# Side-chain variants of a minibinder against a TIR domain

The target was a TIR domain-containing protein from Desulfosporosinus.

Target sequence: MKKIFISHSSEDKEMCDAFVDVLEQLGIPEADILYTSSARHGVPGDEDIFEYLNKHIKQRLNVFYMLSNNYFKNIHCINEMRAAWRAQNEYSIYILPNLNYAMKGLNSKKGYNLTSAMELTNLKDRITKMYNTSIPENKWEEVKNKFLEVVLR

Starting binder sequence: NEEAKEEVEEAEQMFERNFVKRLVKLIFKMFRKLDEQGDDSQEGMRKIIEIANKAKDAAGKLVRKTREEAEKLIEAEAEAAAQ

This is the structural model for those sequences.
């Protein structure tokens, strides 16, 4: 099973913390999620992220890009993306609610991103299949609603 | 009516997802060009960030204008139907 690397801006920590909690509730072990904004998922404390990625080039990561306005303006995020691209890691794209191309109108309640209940259920189905895990339906509804409370705030 | 508004929202969300995927692929193409030139400089990376953000901002302006026009048409149809 490939480890998941959460490529994100630290300015998006709150939403990314909630997303990582979803992954753990879906059955992904804490040790398999590389997430530098959390002490319990972090890179060992004396390494920078680029050095860590270079060490792990052989392990082939599943890179989850947490895309936002913060992400695209942060040169460290784009350097990280280049390192992961150079290592030919598989990747997935996740759109955070603070990646907007226009001012959201009164009816912008849904998306193909992490603010959509349908997209979250599609994500749950993909992750559980990919990592051979399962989650009871009633627990999934609880996890999904808790996540939506964070990202729809 | 509500169905028309939902269709506009779905179309915009589909556009956003497709654009973001294409934006990431554009960035990868620019990484490939830098690697072909042996360019590991911060200046090359700053140019990529500038280009990507300009493309993102231009797409955002287009989506906003299109949504404003669609909302005007929906309101005009609702007013006409109320006669």
């Amino acid at each position: 099973m490939k480890k998941i690397f959460i490529s994100h801006s630290s300015e998006d920590k709150e939403m990314c913390d909630a997303f990582v909690d979803v992954l753990e509730q879906l059955g992904i072990p804490e040790a398999d999620i590389l997430y530098t904004s959390s002490a319990r998922h972090g890179v060992p404390g004396d390494e920078d992220i680029f050095e860590y990625l270079n060490k792990h080039i052989k392990q082939r990561l599943n890179v989850f890009y947490m895309l936002s306005n913060n992400y695209f303006k942060n040169i460290h995020c784009i350097n990280e993306m280049r390192a992961a691209w150079r290592a030919q890691n598989e990747y997935s794209i996740y759109i955070l609610p603070n990646l907007n191309y226009a001012m959201k109108g009164l009816n912008s309640k849904k998306g193909y991103n992490l603010t959509s209940a349908m997209e979250l259920t599609n994500l749950k189905d993909r992750i559980t299949k990919m990592y051979n895990t399962s989650i009871p339906e009633n627990k999934w509804e609880e996890v999904k609603n808790k996540f939506l409370e964070v990202v729809l705030r | 009516n509500e169905e028309a508004k939902e269709e506009v929202e779905e179309a915009e969300q589909m556009f956003e997802r497709n654009f973001v995927k294409r934006l990431v692929k554009l960035i990868f193409k620019m990484f490939r060009k830098l690697d072909e030139q042996g360019d590991d400089s911060q200046e090359g990376m700053r140019k990529i960030i500038e280009i990507a953000n300009k493309a993102k901002d231009a797409a955002g302006k287009l989506v906003r204008k299109t949504r404003e026009e669609a909302e005007k048409l929906i309101e005009a149809e609702a007013e006409a139907a109320a006669q």

All structures and outcomes below were predicted computationally, and none was tested by experiment.

## 1. Lys56 to Ser

Mutating Lys56 to Ser in binder helix 2 weakened predicted binding, so the starting design remained the running best. The lysine had hydrogen-bonded to target Asn69 and lain against Phe72 and Tyr101, whereas serine only grazed target Asn69, Leu99 and Asn100. It was probably too short to cover this surface. The salt bridge from binder Arg17 to target Glu119 also disappeared.

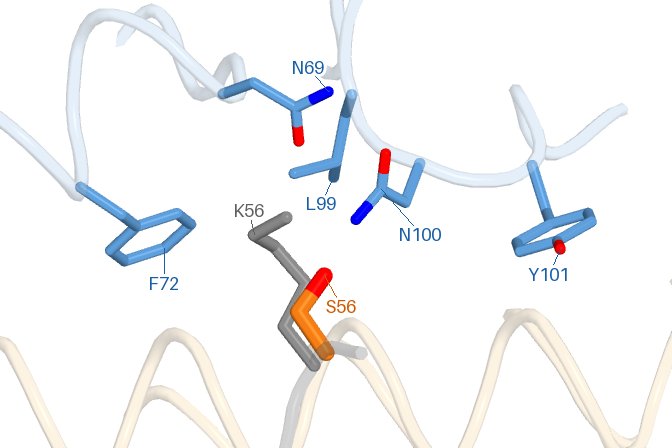
Lys56 to Ser, with the old side chain in gray, the new one in orange and target Asn69, Phe72, Leu99, Asn100 and Tyr101 in blue. The close-ups each come from a single predicted structure, whose polar contacts are dashed; the text goes by what most predictions agree on, which may be fewer bonds.

## 2. Ile49 to Tyr

Ile49 to Tyr, in helix 2, left predicted binding about the same and was not retained. Isoleucine had touched target Ile75 and Ile78. Tyrosine kept the Ile75 contact and reached target Lys73, hydrogen-bonding to its backbone. The new bond may simply have offset the lost hydrophobic packing.

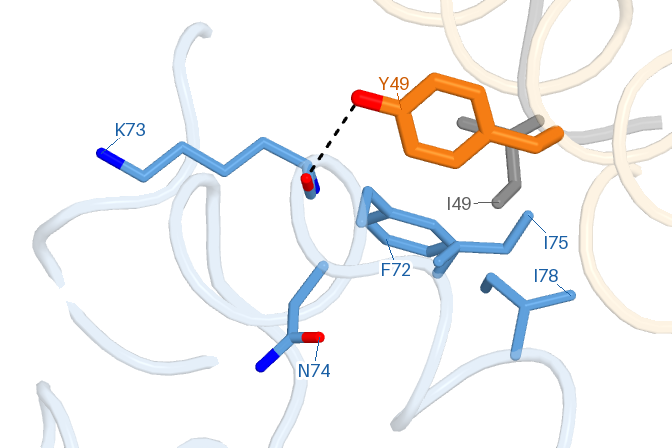
Ile49 to Tyr beside target Phe72, Lys73, Asn74, Ile75 and Ile78.

## 3. Asp39 to Tyr and Arg67 to Asn

This candidate combined Asp39 to Tyr in the binder's loop with Arg67 to Asn in helix 2. It underperformed in silico and was dropped. Asp39 had formed a backbone hydrogen bond with target Arg82, which tyrosine scarcely reached, and binder Arg17 lost its salt bridge. Position 67 had no stable target contact in either form, making the loop mutation the likelier cause, although it was not tested alone.

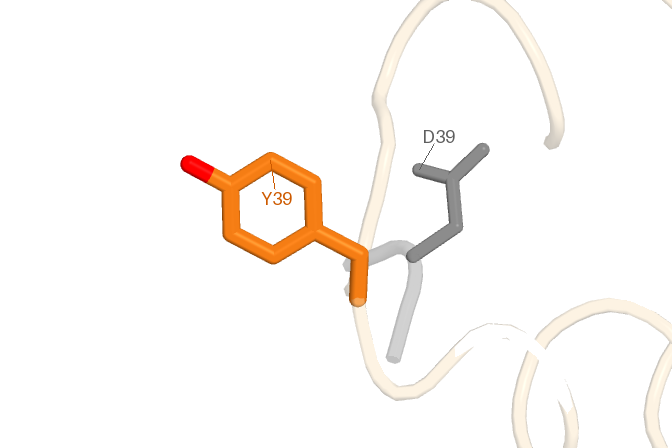
Asp39 to Tyr, with no target residue near enough to be drawn.

## 4. Mutations at positions 20, 35, 49 and 53

With Val20 to Tyr and Asp35 to Leu in helix 1, plus Ile49 to Leu and Asn53 to Met in helix 2, predicted binding was far weaker. None was kept, and the candidate could not be placed reliably on the target. Leucine could not reproduce the salt bridges from Asp35 to target Arg82 and Arg86, nor methionine the hydrogen bond from Asn53 to the target's Phe72 backbone. Tyrosine may also have crowded target Ile95 and Tyr101, where Val20 had sat. These effects could not be separated.

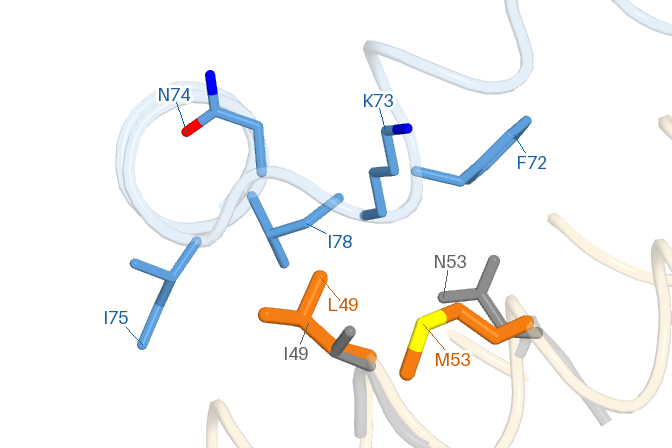
Ile49 to Leu and Asn53 to Met, laid onto the earlier pose near target Phe72, Ile75 and Ile78.

## 5. Phe31 to Trp

Phe31 to Trp, in helix 1, underperformed by a wide margin in silico and was discarded. Phenylalanine had nestled among target Ile78, Met81, Arg82 and Trp85, along one face of a helix. The mutant gave no dependable binding mode, suggesting that the larger indole ring did not fit there.

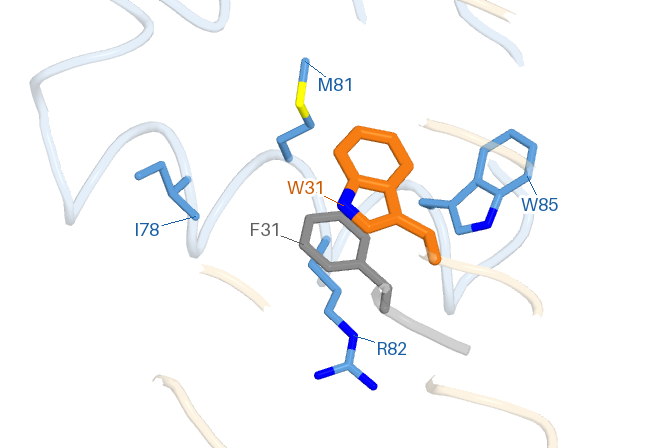
Phe31 to Trp with target Ile78, Met81, Arg82 and Trp85.

## 6. Mutations at positions 21, 35, 59 and 63

Lys21 to Leu and Asp35 to Leu in helix 1, together with Ala59 to Trp and Val63 to Phe in helix 2, made predicted binding much weaker, and the running best stood. The modelled complex was too uncertain to interpret. Of the original residues, only Asp35 had engaged the target substantially, so removing its charge beside target Arg82 and Arg86 was a plausible cause. Added bulk on helix 2 could also have contributed.

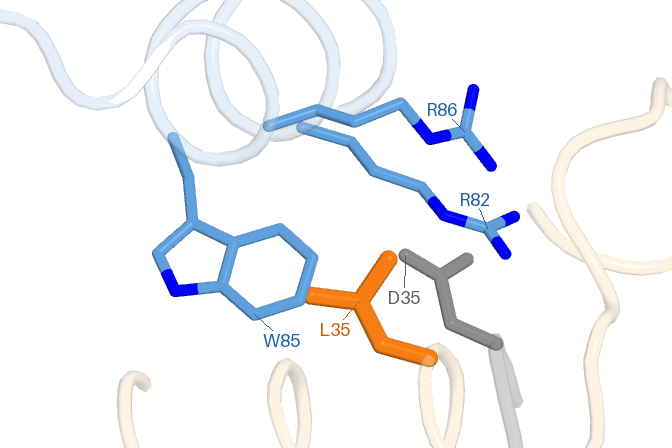
Asp35 to Leu, superimposed on the earlier pose beside target Arg82, Trp85 and Arg86.

## 7. Ile49 to Phe

The helix 2 mutation Ile49 to Phe roughly matched the running best in silico and was not adopted. The ring lay against target Lys73, Asn74 and Ile75, giving up isoleucine's contact with Ile78. As with tyrosine, an aromatic residue was tolerated without benefit. Binder Arg17 lost its salt bridge here too, so that loss alone seemed insufficient to explain the earlier declines.

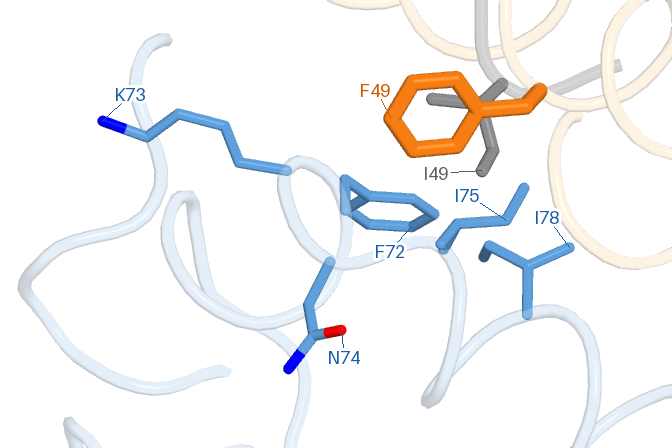
Ile49 to Phe beside target Phe72, Lys73, Asn74, Ile75 and Ile78.

## 8. Mutations at positions 17, 20, 35 and 39

Arg17 to Gln, Val20 to Arg and Asp35 to Tyr in helix 1 were combined with Asp39 to Glu in the loop. The candidate greatly underperformed in silico and was set aside, with no trustworthy pose. The mutations removed charged partners of target Glu119, Arg82 and Arg86, and put a charge where valine had met target Ile95 and Tyr101. Any of these changes might have been responsible.

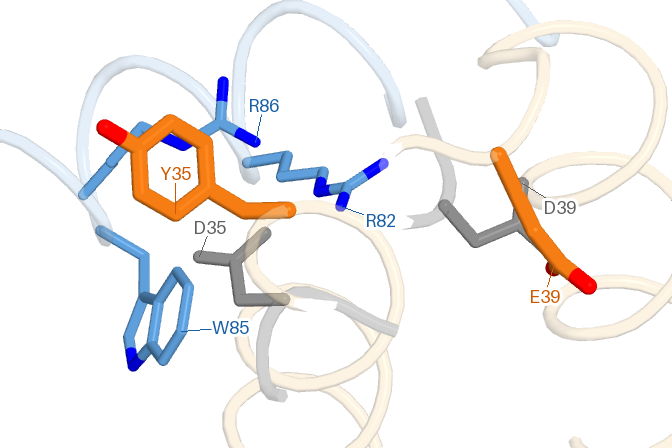
Asp35 to Tyr and Asp39 to Glu, laid onto the earlier pose near target Arg82, Trp85 and Arg86.

## 9. Gly60 to Val

After mutation of Gly60 to Val in helix 2, predicted binding was essentially unchanged, and glycine was kept. Valine packed against target Asn100, Tyr101 and Ala102, where glycine had only brushed Tyr101. Binder Phe19 meanwhile lost its contact with that tyrosine, so one contact may have been traded for another.

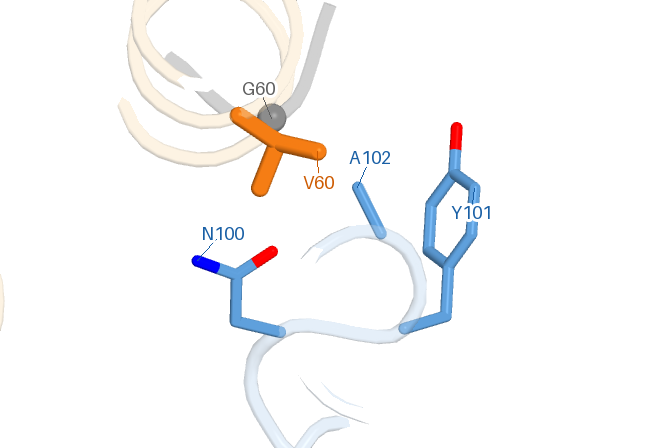
Gly60 to Val with target Asn100, Tyr101 and Ala102.

## 10. Phe31 to Leu

Phe31 to Leu, in helix 1, gave far weaker predicted binding and was rejected. Leucine still touched target Met81 and Arg82 but no longer reached Ile78 or Trp85. Together with the tryptophan result, this suggested that hydrophobicity was not enough and that the site required the size and flat shape of a phenyl ring.

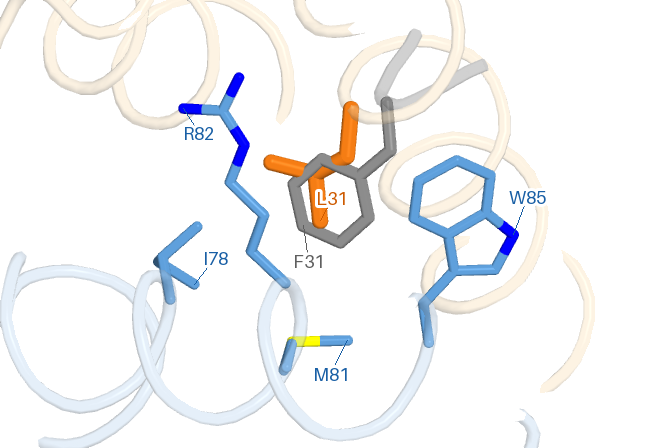
Phe31 to Leu among target Ile78, Met81, Arg82 and Trp85.

## 11. Glu12 to Leu

Glu12 to Leu, in helix 1, outperformed the starting design in silico, and this candidate became the running best. Glutamate had made only marginal contact with target Tyr112, and leucine had no persistent partner, so the contacts did not explain the gain.

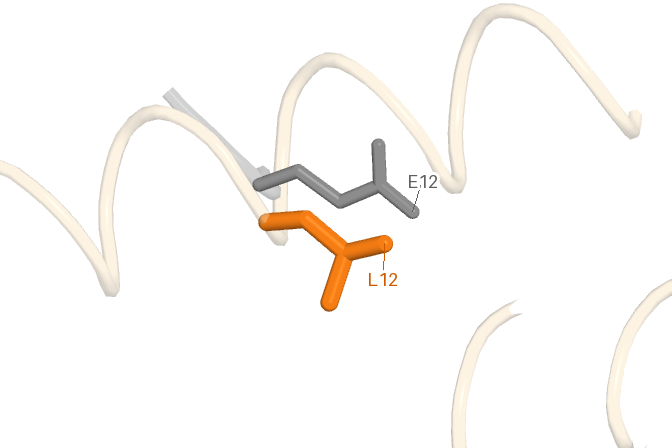
Glu12 to Leu, with no target residue near enough to be drawn.

## 12. Mutations at positions 23, 32, 39 and 45

This candidate added Leu23 to Tyr and Arg32 to Met in helix 1, Asp39 to Glu in the loop and Met45 to Val in helix 2. Predicted binding was much weaker, and none was carried forward. The binder's placement became uncertain. Leu23 had rested on target Phe72, and Met45 had spanned target Ile75, Ile78, Asn79 and Arg82. Crowding at the first site and underfilling at the second were possible causes, but neither was isolated.

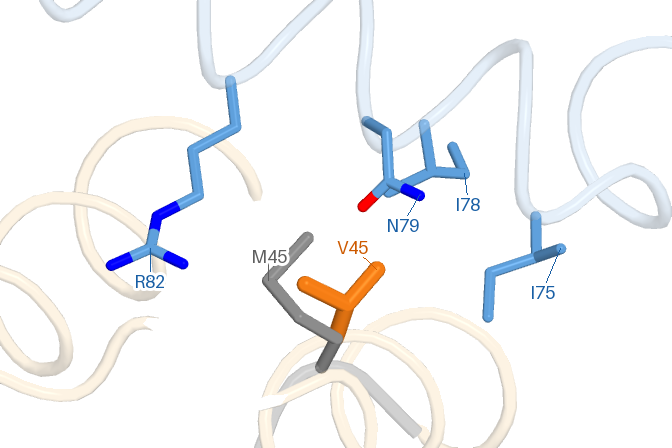
Met45 to Val with target Ile75, Ile78, Asn79 and Arg82.

## 13. Phe28 to Tyr and Asp39 to Glu

Pairing Phe28 to Tyr in helix 1 with Asp39 to Glu in the loop weakened predicted binding, and both were dropped. Tyrosine preserved the packing against target Met81, Trp85 and Tyr91 and added a hydrogen bond to Tyr65. Glutamate kept the backbone hydrogen bond with target Arg82. However, the binder shifted, and its Arg17 lost the salt bridge to target Glu119. Accommodating the hydroxyl or the longer loop side chain may have disturbed the wider fit.

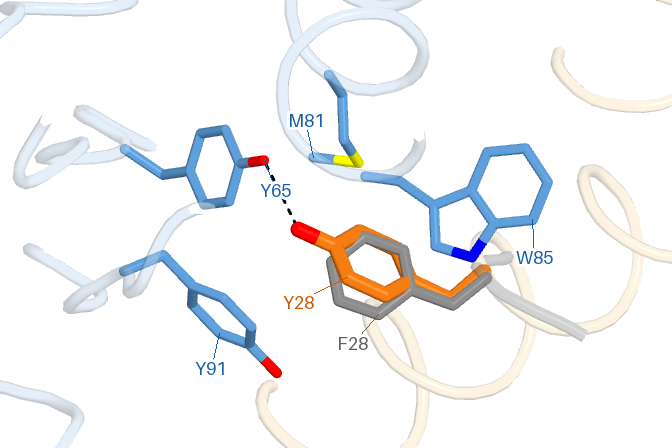
Phe28 to Tyr with target Tyr65, Met81, Trp85 and Tyr91.

## 14. Mutations at positions 2, 6, 9 and 32

Glu2 to Ala, Glu6 to Asp, Glu9 to Arg and Arg32 to Glu, all in helix 1, performed on a par with the running best in silico and were not kept. The salt bridge from binder Glu6 to target Lys110 was lost, while positions 2 and 9 had little or no contact to lose. Position 32 still leaned on target Trp85 after charge reversal, suggesting that this contact did not depend on a positive charge.

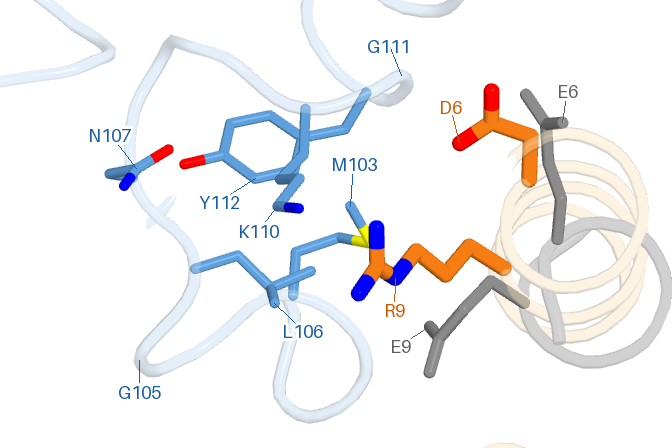
Glu9 to Arg and Glu6 to Asp near target Gly105, Leu106, Lys110 and Tyr112.

## 15. Lys56 to Leu and Glu71 to Tyr

With Lys56 to Leu and Glu71 to Tyr in helix 2, predicted binding was stronger, and both joined Leu12 in the running best. Leucine gave up lysine's hydrogen bond to target Asn69 but maintained the packing against Phe72 and Leu99 seen in the previous running best. Binder Gln42 gained a hydrogen bond to target Asn79, while position 71 made no consistent contact. Given the serine result, nonpolar bulk at position 56 seemed more useful than charge, although the gain could not be assigned to one mutation.

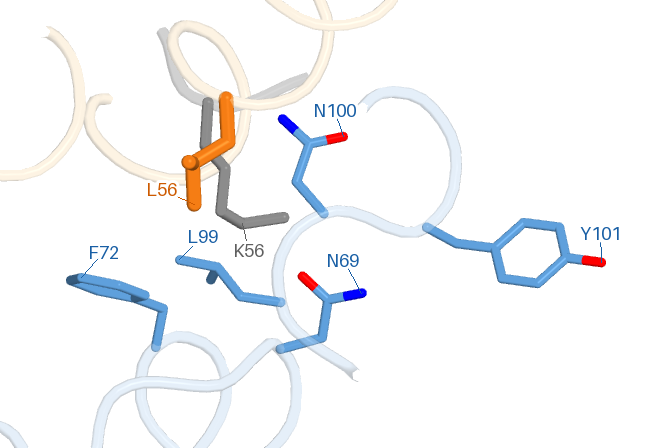
Lys56 to Leu with target Asn69, Phe72, Leu99, Asn100 and Tyr101.

## 16. Met45 to Ile

Met45 to Ile, in helix 2, made no appreciable difference to predicted binding, and the running best was unchanged. Isoleucine retained methionine's contacts with target Ile75, Ile78 and Asn79 but fell short of Arg82. That last contact therefore appeared dispensable.

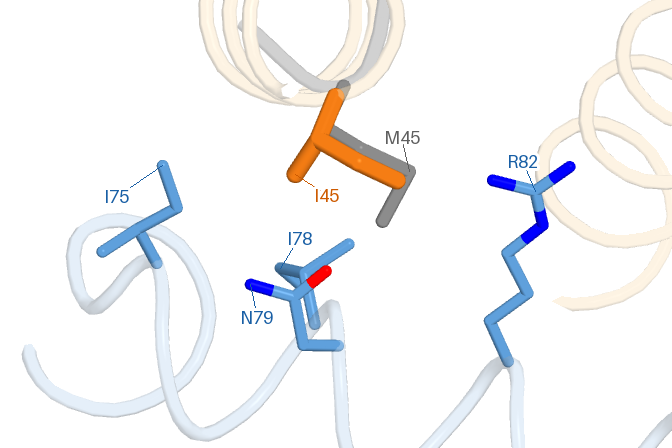
Met45 to Ile with target Ile75, Ile78, Asn79 and Arg82.

## 17. Mutations at positions 16, 32, 42 and 45

Glu16 to Phe and Arg32 to Tyr in helix 1 accompanied Gln42 to Glu and Met45 to Ile in helix 2. The candidate outperformed the running best in silico and replaced it. Where Glu16 had touched target Met103, phenylalanine also covered Leu99 and Asn100, plausibly a better match for this largely nonpolar patch. Binder Tyr32 stayed against target Trp85, and binder Glu42 stayed against target Ile75 but lacked the hydrogen bond to Asn79. Because Met45 to Ile had been neutral alone, the gain probably involved one or more of the other mutations.

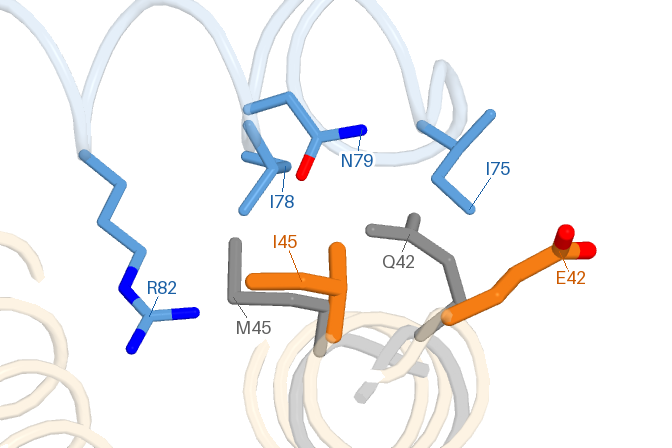
Met45 to Ile and Gln42 to Glu beside target Ile75, Ile78, Asn79 and Arg82.

## 18. Leu56 to Ile and Tyr71 to Lys

Leu56 to Ile and Tyr71 to Lys, both in helix 2, left predicted binding about level and were not adopted. Isoleucine preserved the packing against target Phe72 and Leu99, though not the backbone hydrogen bond that leucine had by then formed with target Asn100. Position 71 lost only a glancing contact with target Asn107. Either branched hydrophobic residue seemed adequate at position 56.

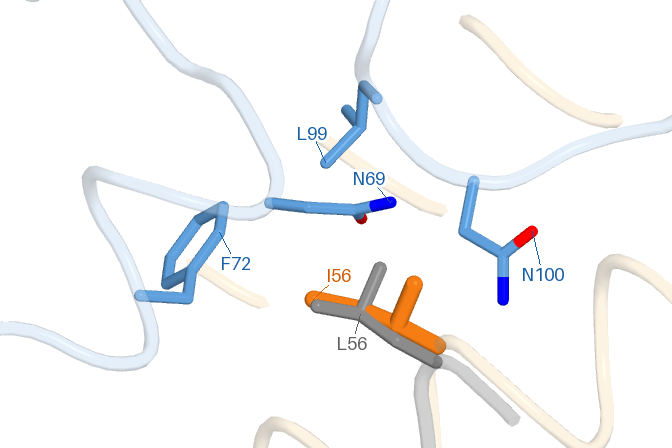
Leu56 to Ile with target Asn69, Phe72, Leu99 and Asn100.

## Overall best design and target preferences

Candidate 17 was the overall best, with far stronger predicted binding than the starting design. It carried Glu12 to Leu, Glu16 to Phe, Arg32 to Tyr, Gln42 to Glu, Met45 to Ile, Lys56 to Leu and Glu71 to Tyr.

Final binder sequence: NEEAKEEVEEALQMFFRNFVKRLVKLIFKMFYKLDEQGDDSEEGIRKIIEIANKALDAAGKLVRKTREEAYKLIEAEAEAAAQ

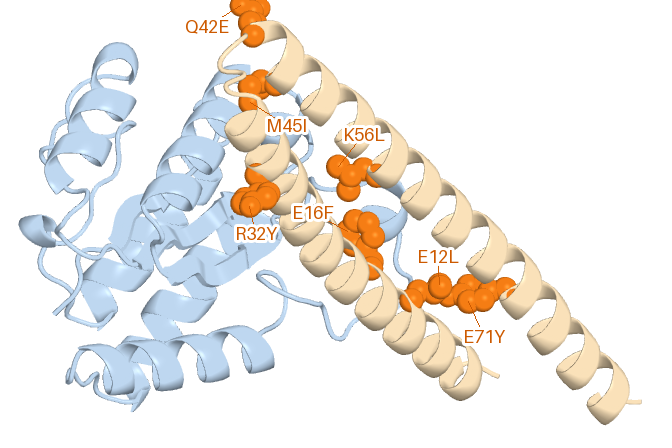
The final complex, with the target in pale blue, the binder in pale orange and side chains that differ from the start as orange spheres.

The predictions favored an aromatic core, with binder Phe31 among target Ile78, Met81, Arg82 and Trp85, and binder Phe28 against target Met81, Trp85 and Tyr91. Beside it, the binder's acidic Asp35 and Asp40 paired with target Arg82 and Arg86. The favored designs also placed medium-sized hydrophobic residues at binder positions 45 and 49, facing target Ile75 and Ile78, and leucine or isoleucine at position 56, facing target Phe72 and Leu99. A compact binder Val20 met target Ile95 and Leu99, while binder Phe16, supported only in combination, covered target Leu99 and Met103.

The predictions argued most clearly against enlarging or shrinking binder Phe31 and against shortening position 56 to serine. Evidence from combined mutations also discouraged removing the charge of binder Asp35, replacing Asp39 or putting a large residue at position 20. An added hydrogen bond or extra packing brought no assured benefit when contacts were lost elsewhere.